Biochemist: The target is an ImmA/IrrE family metallo-endopeptidase, with this sequence: MTKEEIIDIIADLYEEHKISKLGFSLKQYCNEAGILLIPYSSFGSKRKNLIEFDEDGFNIINSESNCCEIYYNDEIFPKLRMNFTVPHEIGHISLGHNLKLGSETLKQNREANIFANEFYCPQVLIIYFNLLTKSKLMSTFNITSGYAETLLTKILQRRSLRFTPSEQRLLNIFLNNQKNKK

The starting minibinder is: MDKEIKELIYKAVKLLEVFEDDPEAVKKLQEELESFAEENPDDYDAVIDKIYSVVLKVIKKFKQ

Structural biologist: All the structures and effects we discuss are computed, with predicted complexes judged at their interface rather than measured.

Biochemist: Tell me whether Ile5→Thr with Leu56→Met leaves the binder binding better or worse than the starting sequence.

Structural biologist: Better, by prediction. Binder Leu56 only grazes the target's Ile60, whereas the longer, flexible methionine packs against it. Position 5 has no steady contact either way. Elsewhere, binder Leu15 gains packing on target Leu101, and binder Lys11 loses a hydrogen bond to the backbone of target Phe53. Improved hydrophobic packing is a plausible cause, though neither mutation is isolated. Both enter the parent sequence, on which we build.

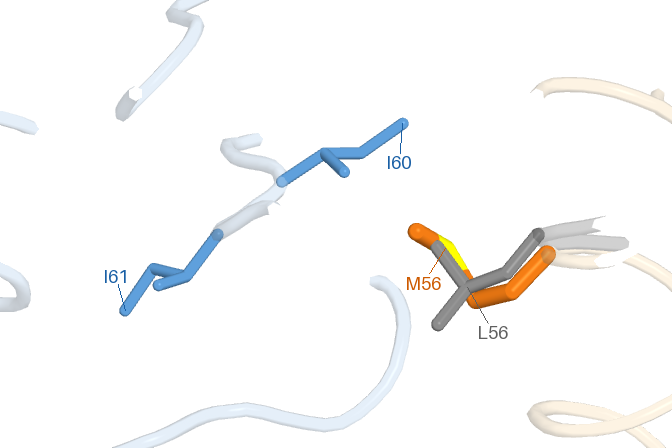
Leu56→Met is shown near target Ile60 and Ile61, with the old side chain gray, the new one orange and target residues blue. These views use one predicted model apiece and draw its polar contacts as dashes; the text counts only contacts that most of the models share.

Biochemist: Do Leu15→Gln and Glu17→Lys make this binder stickier?

Structural biologist: No, it is predicted to be far less sticky, with no reliable placement on the target. In the parent sequence, Leu15 rests against target Phe53 and Leu101, while Glu17 hydrogen-bonds to target Asn49 and, through its backbone, to target Lys46. A polar amide in a greasy patch could hurt, as could a positive charge near a lysine. Neither is kept.

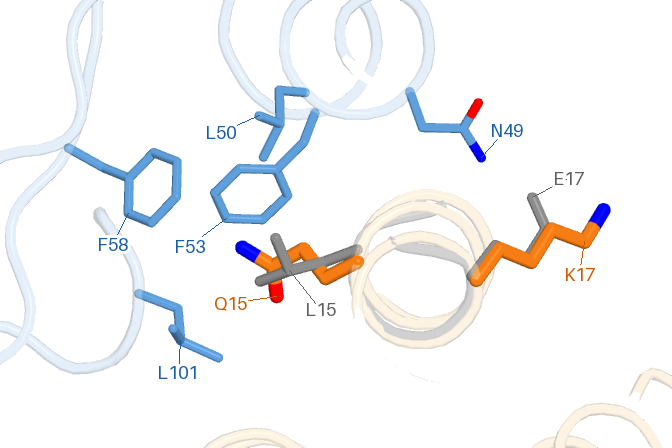
Leu15→Gln and Glu17→Lys are laid onto the parent's pose near target Asn49, Phe53 and Leu101.

Biochemist: Is the design with Lys14→Ser and Val18→Glu worth pursuing for binding?

Structural biologist: No, it is expected to bind far worse, and its pose is uncertain. The parent's Lys14 lies against target Glu52 and makes a backbone hydrogen bond to target Asn49. Its Val18 nestles among target Phe43, Lys46 and Leu50. Serine may be too short, and glutamate would probably bury a charge. The parent sequence stands.

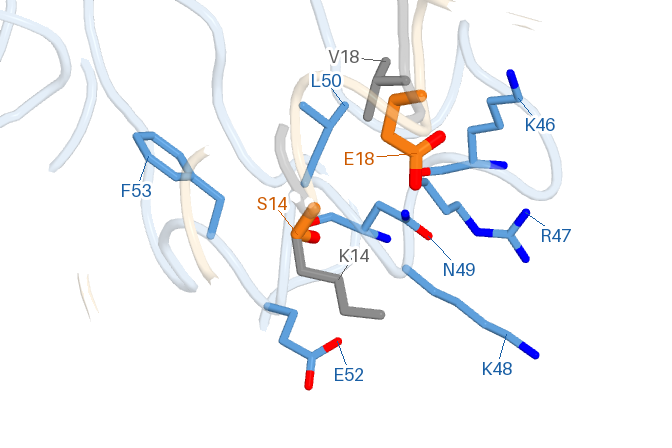
Lys14→Ser and Val18→Glu are overlaid on the parent's pose beside target Lys46, Asn49, Leu50 and Glu52.

Biochemist: Say whether Tyr52→Phe with Lys63→Gly raises binding.

Structural biologist: It doesn't; predicted binding drops sharply, and no convincing complex forms. Binder Tyr52 normally packs against target Lys100 and Leu101, and binder Lys63 forms a salt bridge with target Glu69. Phenylalanine lacks the hydroxyl, while glycine removes the charge and may fray the helix end. Either could be responsible, and both are dropped.

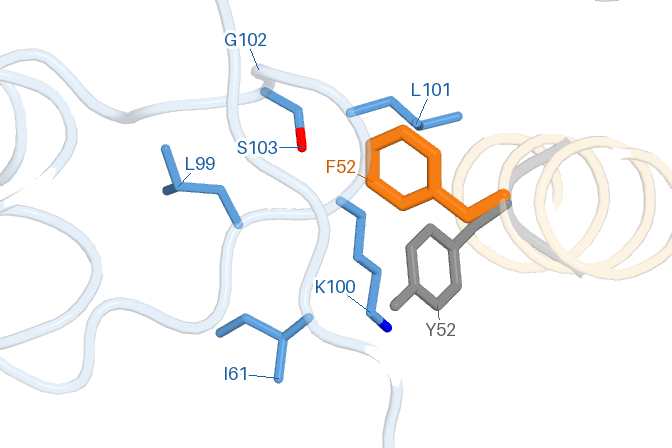
Tyr52→Phe is placed on the parent's pose by target Lys100 and Leu101.

Biochemist: Does Ala12→Asn leave binding better or worse than in the parent sequence?

Structural biologist: Better, in the prediction. Binder Ala12 has no steady contact, while asparagine just reaches target Phe53 and Leu101. Binder Ile48 also picks up packing on target Ser103. Perhaps a modestly larger side chain fills a gap, though such light contacts explain the gain only partly. Asn12 joins the parent sequence.

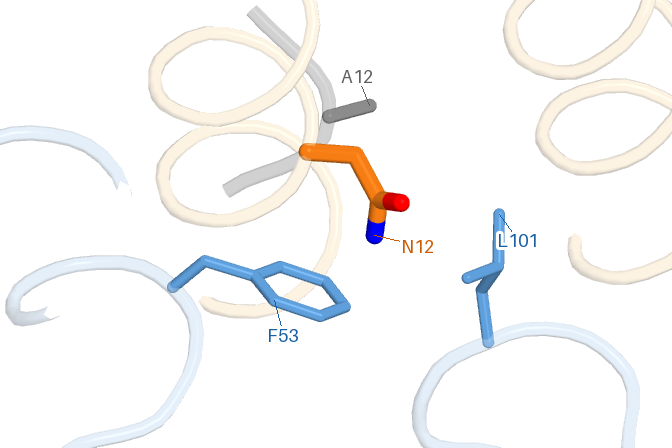
Ala12→Asn appears with target Phe53 and Leu101.

Biochemist: Do Lys11→Phe and Tyr52→Ile make it stickier?

Structural biologist: No, far less sticky as modelled, with no dependable pose, so neither stays. The parent's Lys11 lies on target Phe53, and its Tyr52 on the target loop at Lys100 and Leu101. A rigid phenyl ring may not fit where lysine bends, and branched isoleucine may cover the loop poorly compared with a flat ring.

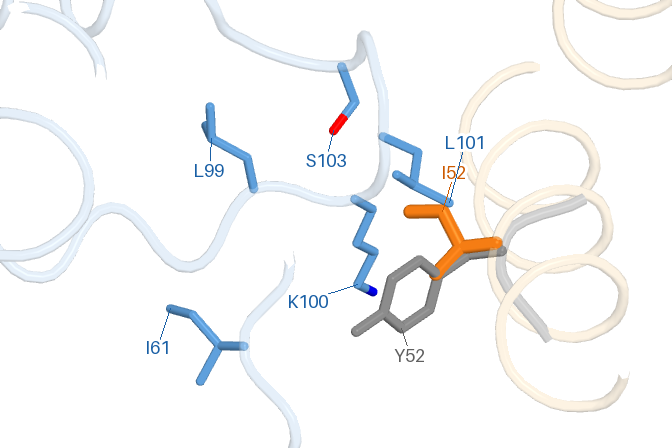
Tyr52→Ile is superimposed on the parent's pose near target Lys100 and Leu101.

Biochemist: Is the Lys63→Arg design worth pursuing?

Structural biologist: Not for binding, which is predicted to be about unchanged. Arginine keeps lysine's salt bridge to target Glu69, suggesting that either positive side chain serves. Binder Lys14 loses its packing against target Asn49 at little apparent cost. The parent sequence keeps Lys63.

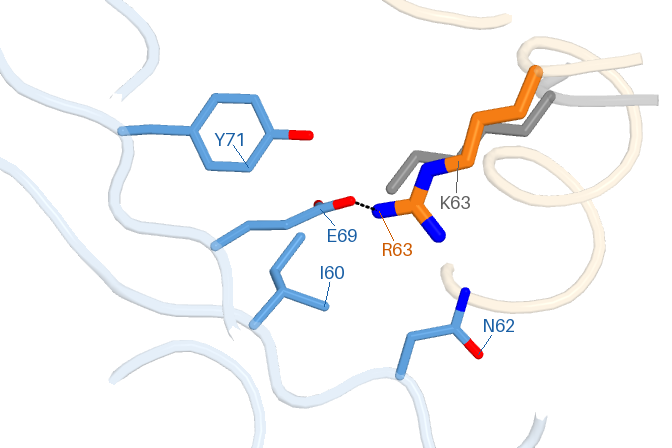
Lys63→Arg is drawn with target Glu69 and Tyr71.

Biochemist: Say whether Leu8→His with Tyr52→His raises binding.

Structural biologist: It does, according to the prediction. Binder Leu8 only brushes target Gly102; histidine packs against it and hydrogen-bonds to the backbone of target Leu101. Binder His52 retains tyrosine's packing on target Lys100 and Leu101 and also bonds to that backbone. In addition, binder Met56 reaches target Leu101, and binder Lys63 hydrogen-bonds to target Tyr71. Loops often leave backbone groups unpaired, so compact polar rings probably suit this spot. I can't divide the credit between the histidines, and both are carried forward.

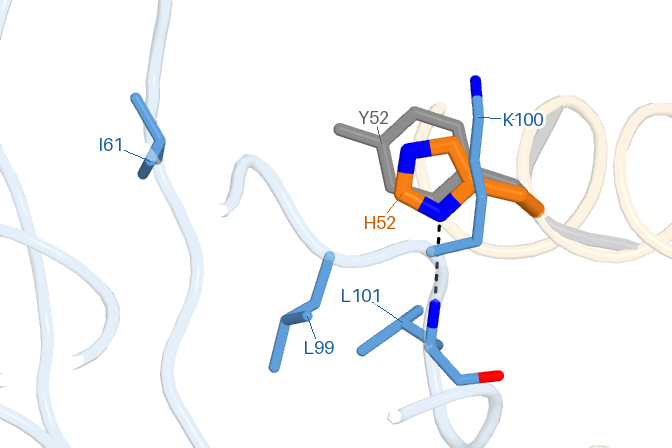
Tyr52→His is shown beside target Lys100 and Leu101.

Biochemist: Tell me whether Tyr10→Gln with Lys11→Pro leaves binding better or worse.

Structural biologist: Far worse, as computed. Glutamine gives up the faint contact of binder Tyr10 with target Glu52, while proline still packs on target Phe53 as lysine does. However, binder His8 loses its hold on target Leu101 and Gly102, and binder His52 stops packing on that leucine. Proline cannot donate a helical hydrogen bond, so it may distort the first helix. Both mutations are discarded.

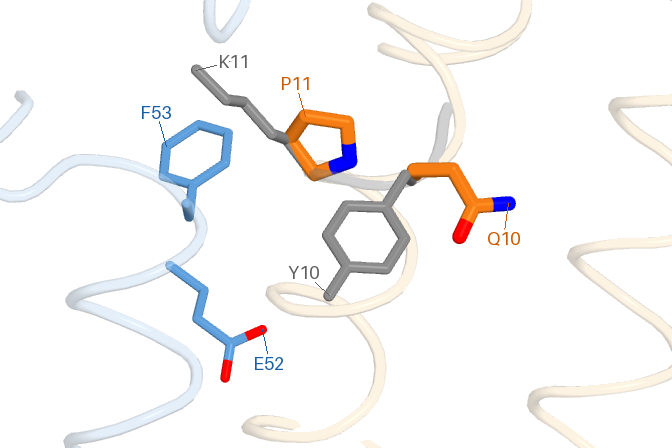
Tyr10→Gln and Lys11→Pro appear with target Glu52 and Phe53.

Biochemist: Do Asn12→Ala and Phe19→Arg make the binder stickier?

Structural biologist: No, it is expected to be much less sticky, and its placement is unresolved. The parent's Asn12 lightly touches target Phe53 and Leu101, and its Phe19 sits against target Phe43 and Tyr71. Earlier designs dock with alanine at 12, so I suspect the charged arginine among aromatic rings, though it isn't tested alone. The parent sequence stays.

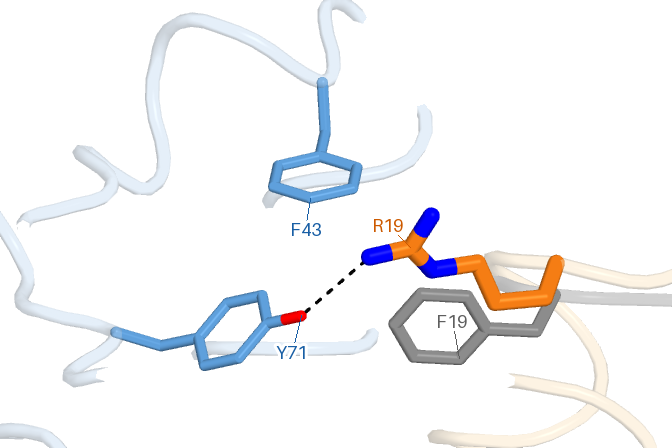
Phe19→Arg is drawn beside target Phe43 and Tyr71.

Biochemist: Is His8→Asn with Met56→Leu worth pursuing?

Structural biologist: No, predicted binding is worse. Asparagine only skims target Leu101 and Gly102, without histidine's hydrogen bond. Leucine hardly reaches target Ile60, whereas methionine packs on both it and target Leu101. Binder Ile59 also loses contact with that isoleucine. Both replacements seem to lack reach, and neither is kept.

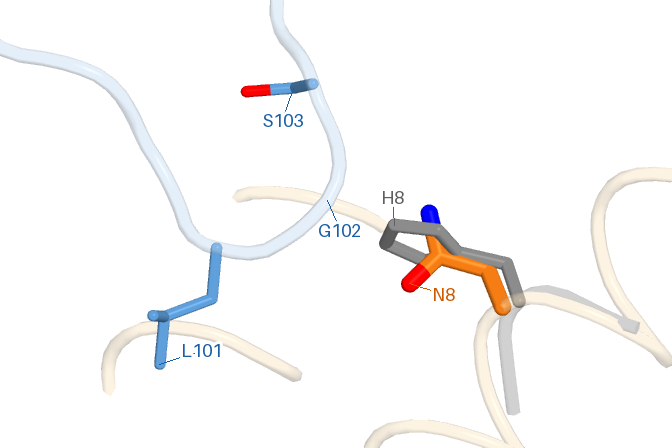
His8→Asn is shown near target Leu101, Gly102 and Ser103.

Biochemist: Say whether Lys6→Ala with Lys63→Arg raises binding.

Structural biologist: It doesn't; modelled binding is essentially flat. Binder position 6 has no steady contact before or after. Arginine preserves the salt bridge with target Glu69 but loses the hydrogen bond to target Tyr71, which suggests that bond is dispensable. The parent sequence is unchanged.

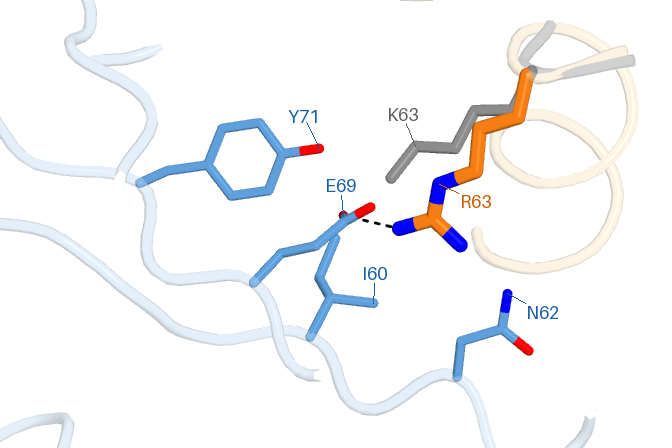
Lys63→Arg appears among target Ile60, Asn62, Glu69 and Tyr71.

Biochemist: Does Val55→Thr leave binding better or worse?

Structural biologist: Neither; predicted binding looks about equal. Threonine has nearly valine's shape and packs against target Leu101 just as valine does, so shape may matter more than strict hydrophobicity here. The parent sequence retains Val55.

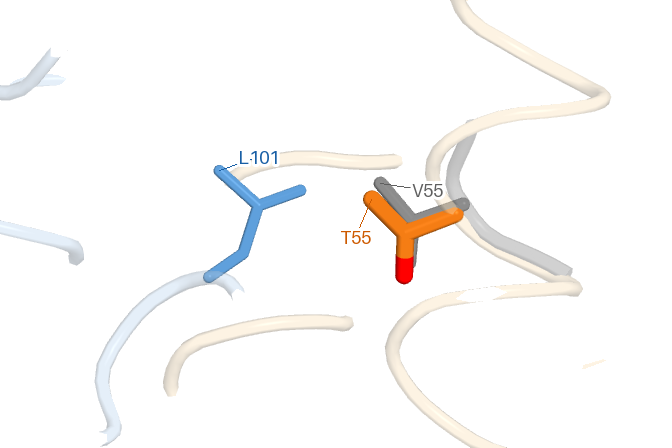
Val55→Thr is drawn next to target Leu101.

Biochemist: Do Tyr10→Trp and Lys60→Asp make it stickier?

Structural biologist: No, far less sticky by prediction, with no trustworthy pose. The parent's Tyr10 merely grazes target Glu52, but its Lys60 packs against target Glu64 and forms a salt bridge with it. Aspartate would probably turn that attraction into repulsion, although the bulky tryptophan could contribute too. Neither goes forward.

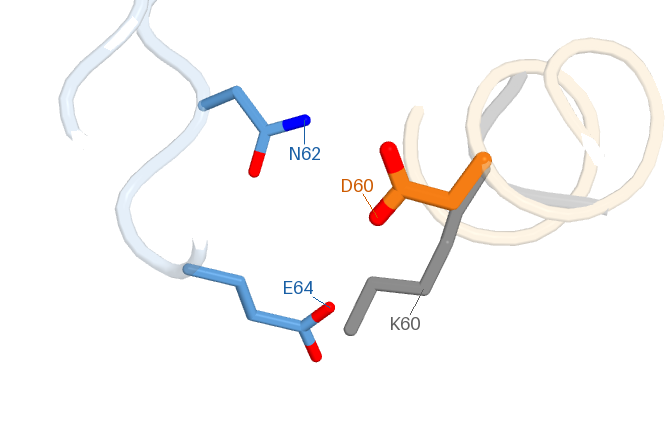
Lys60→Asp is laid onto the parent's pose near target Asn62 and Glu64.

Biochemist: Is the design with Leu15→Trp and Val55→Trp worth pursuing?

Structural biologist: No, it is computed to bind far worse and finds no clear docking position. Binder Leu15 normally fits among target Phe53, Phe58 and Leu101, and binder Val55 meets the same target leucine. Tryptophans are hydrophobic, but together they probably overfill this space. The parent sequence stands.

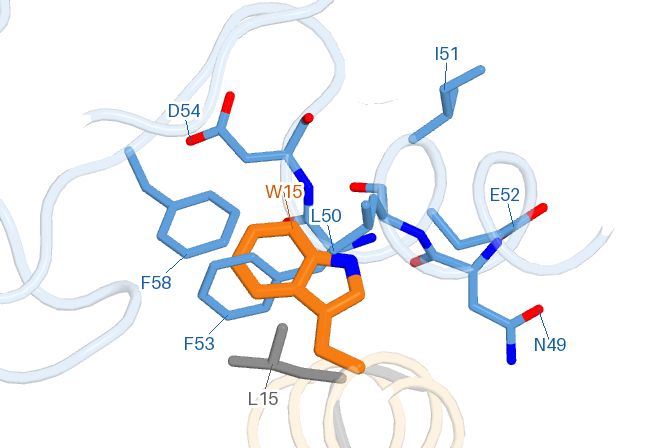
Leu15→Trp is overlaid on the parent's pose by target Leu50, Phe53 and Phe58.

Biochemist: Say whether Lys11→Glu with His52→Glu raises binding.

Structural biologist: It doesn't; it greatly lowers predicted binding and leaves the pose in doubt. The parent's Lys11 rests on target Phe53, while its His52 packs on target Lys100 and Leu101 and bonds to the latter's backbone. Glutamate offers less packing surface, and its charged side chain cannot donate a hydrogen bond, which may explain the loss. Both are dropped.

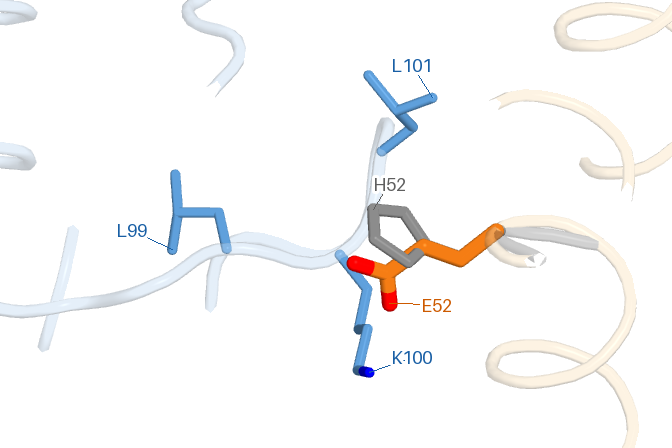
His52→Glu is placed on the parent's pose beside target Leu99, Lys100 and Leu101.

Biochemist: Tell me whether Asn12→His leaves binding better or worse.

Structural biologist: Worse, in the prediction. Where asparagine only brushes target Phe53 and Leu101, histidine packs on both and hydrogen-bonds to the leucine's backbone. But binder His8 loses its own bond to that backbone, and binder Leu15 loses its packing on target Phe58 and Leu101. The larger ring seems to gain contacts at its neighbours' expense, so the parent sequence keeps Asn12.

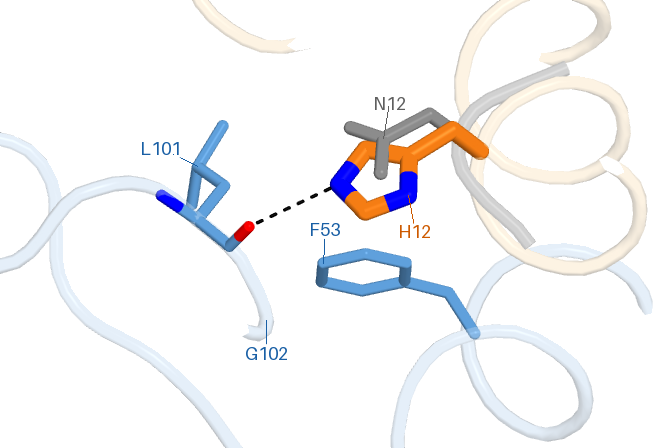
Asn12→His is shown with target Phe53, Leu101 and Gly102.

Biochemist: Which design is best overall?

Structural biologist: The one carrying Ile5→Thr, Leu8→His, Ala12→Asn, Tyr52→His and Leu56→Met. It is predicted to bind far better than the start, with a confidently modelled interface: MDKETKEHIYKNVKLLEVFEDDPEAVKKLQEELESFAEENPDDYDAVIDKIHSVVMKVIKKFKQ

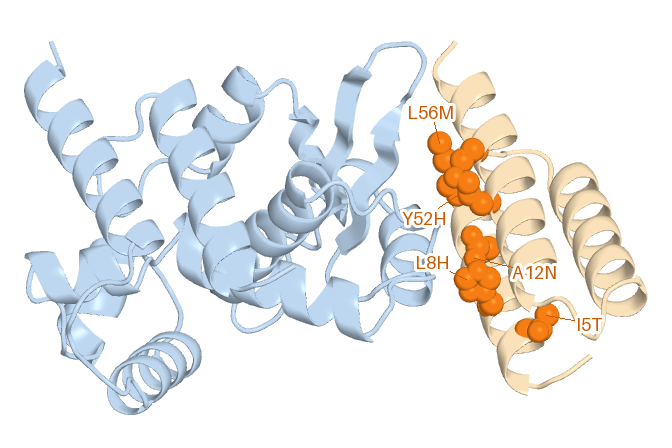
The whole final complex shows the target in pale blue and the binder in pale orange, with side chains that differ from the start as orange spheres.

Biochemist: So what does this target want from a binder?

Structural biologist: The predictions favor a closely fitted hydrophobic centre. On the binder's first helix, Leu15, Val18 and Phe19 cover the target surface around Phe43, Leu50, Phe53 and Phe58. On its third helix, Met56 and Ile59 meet target Ile60, and valine or threonine at 55 meets target Leu101. They also favor histidines at binder positions 8 and 52, bonding to that leucine's backbone, with a modest asparagine at 12 in preference to alanine or histidine.

Around the edge, they favor complementary charges: binder Asp21 and Asp49 face target Lys46 and Lys100, binder Lys60 faces target Glu64, and lysine or arginine at binder position 63 faces target Glu69.

The warnings come mostly from paired mutations, so individual blame is uncertain. Still, the predictions argue against polar or charged replacements at binder positions 15, 18 and 19, oversized rings at 15 and 55, proline within the first helix, and losing the positive charges at 60 and 63.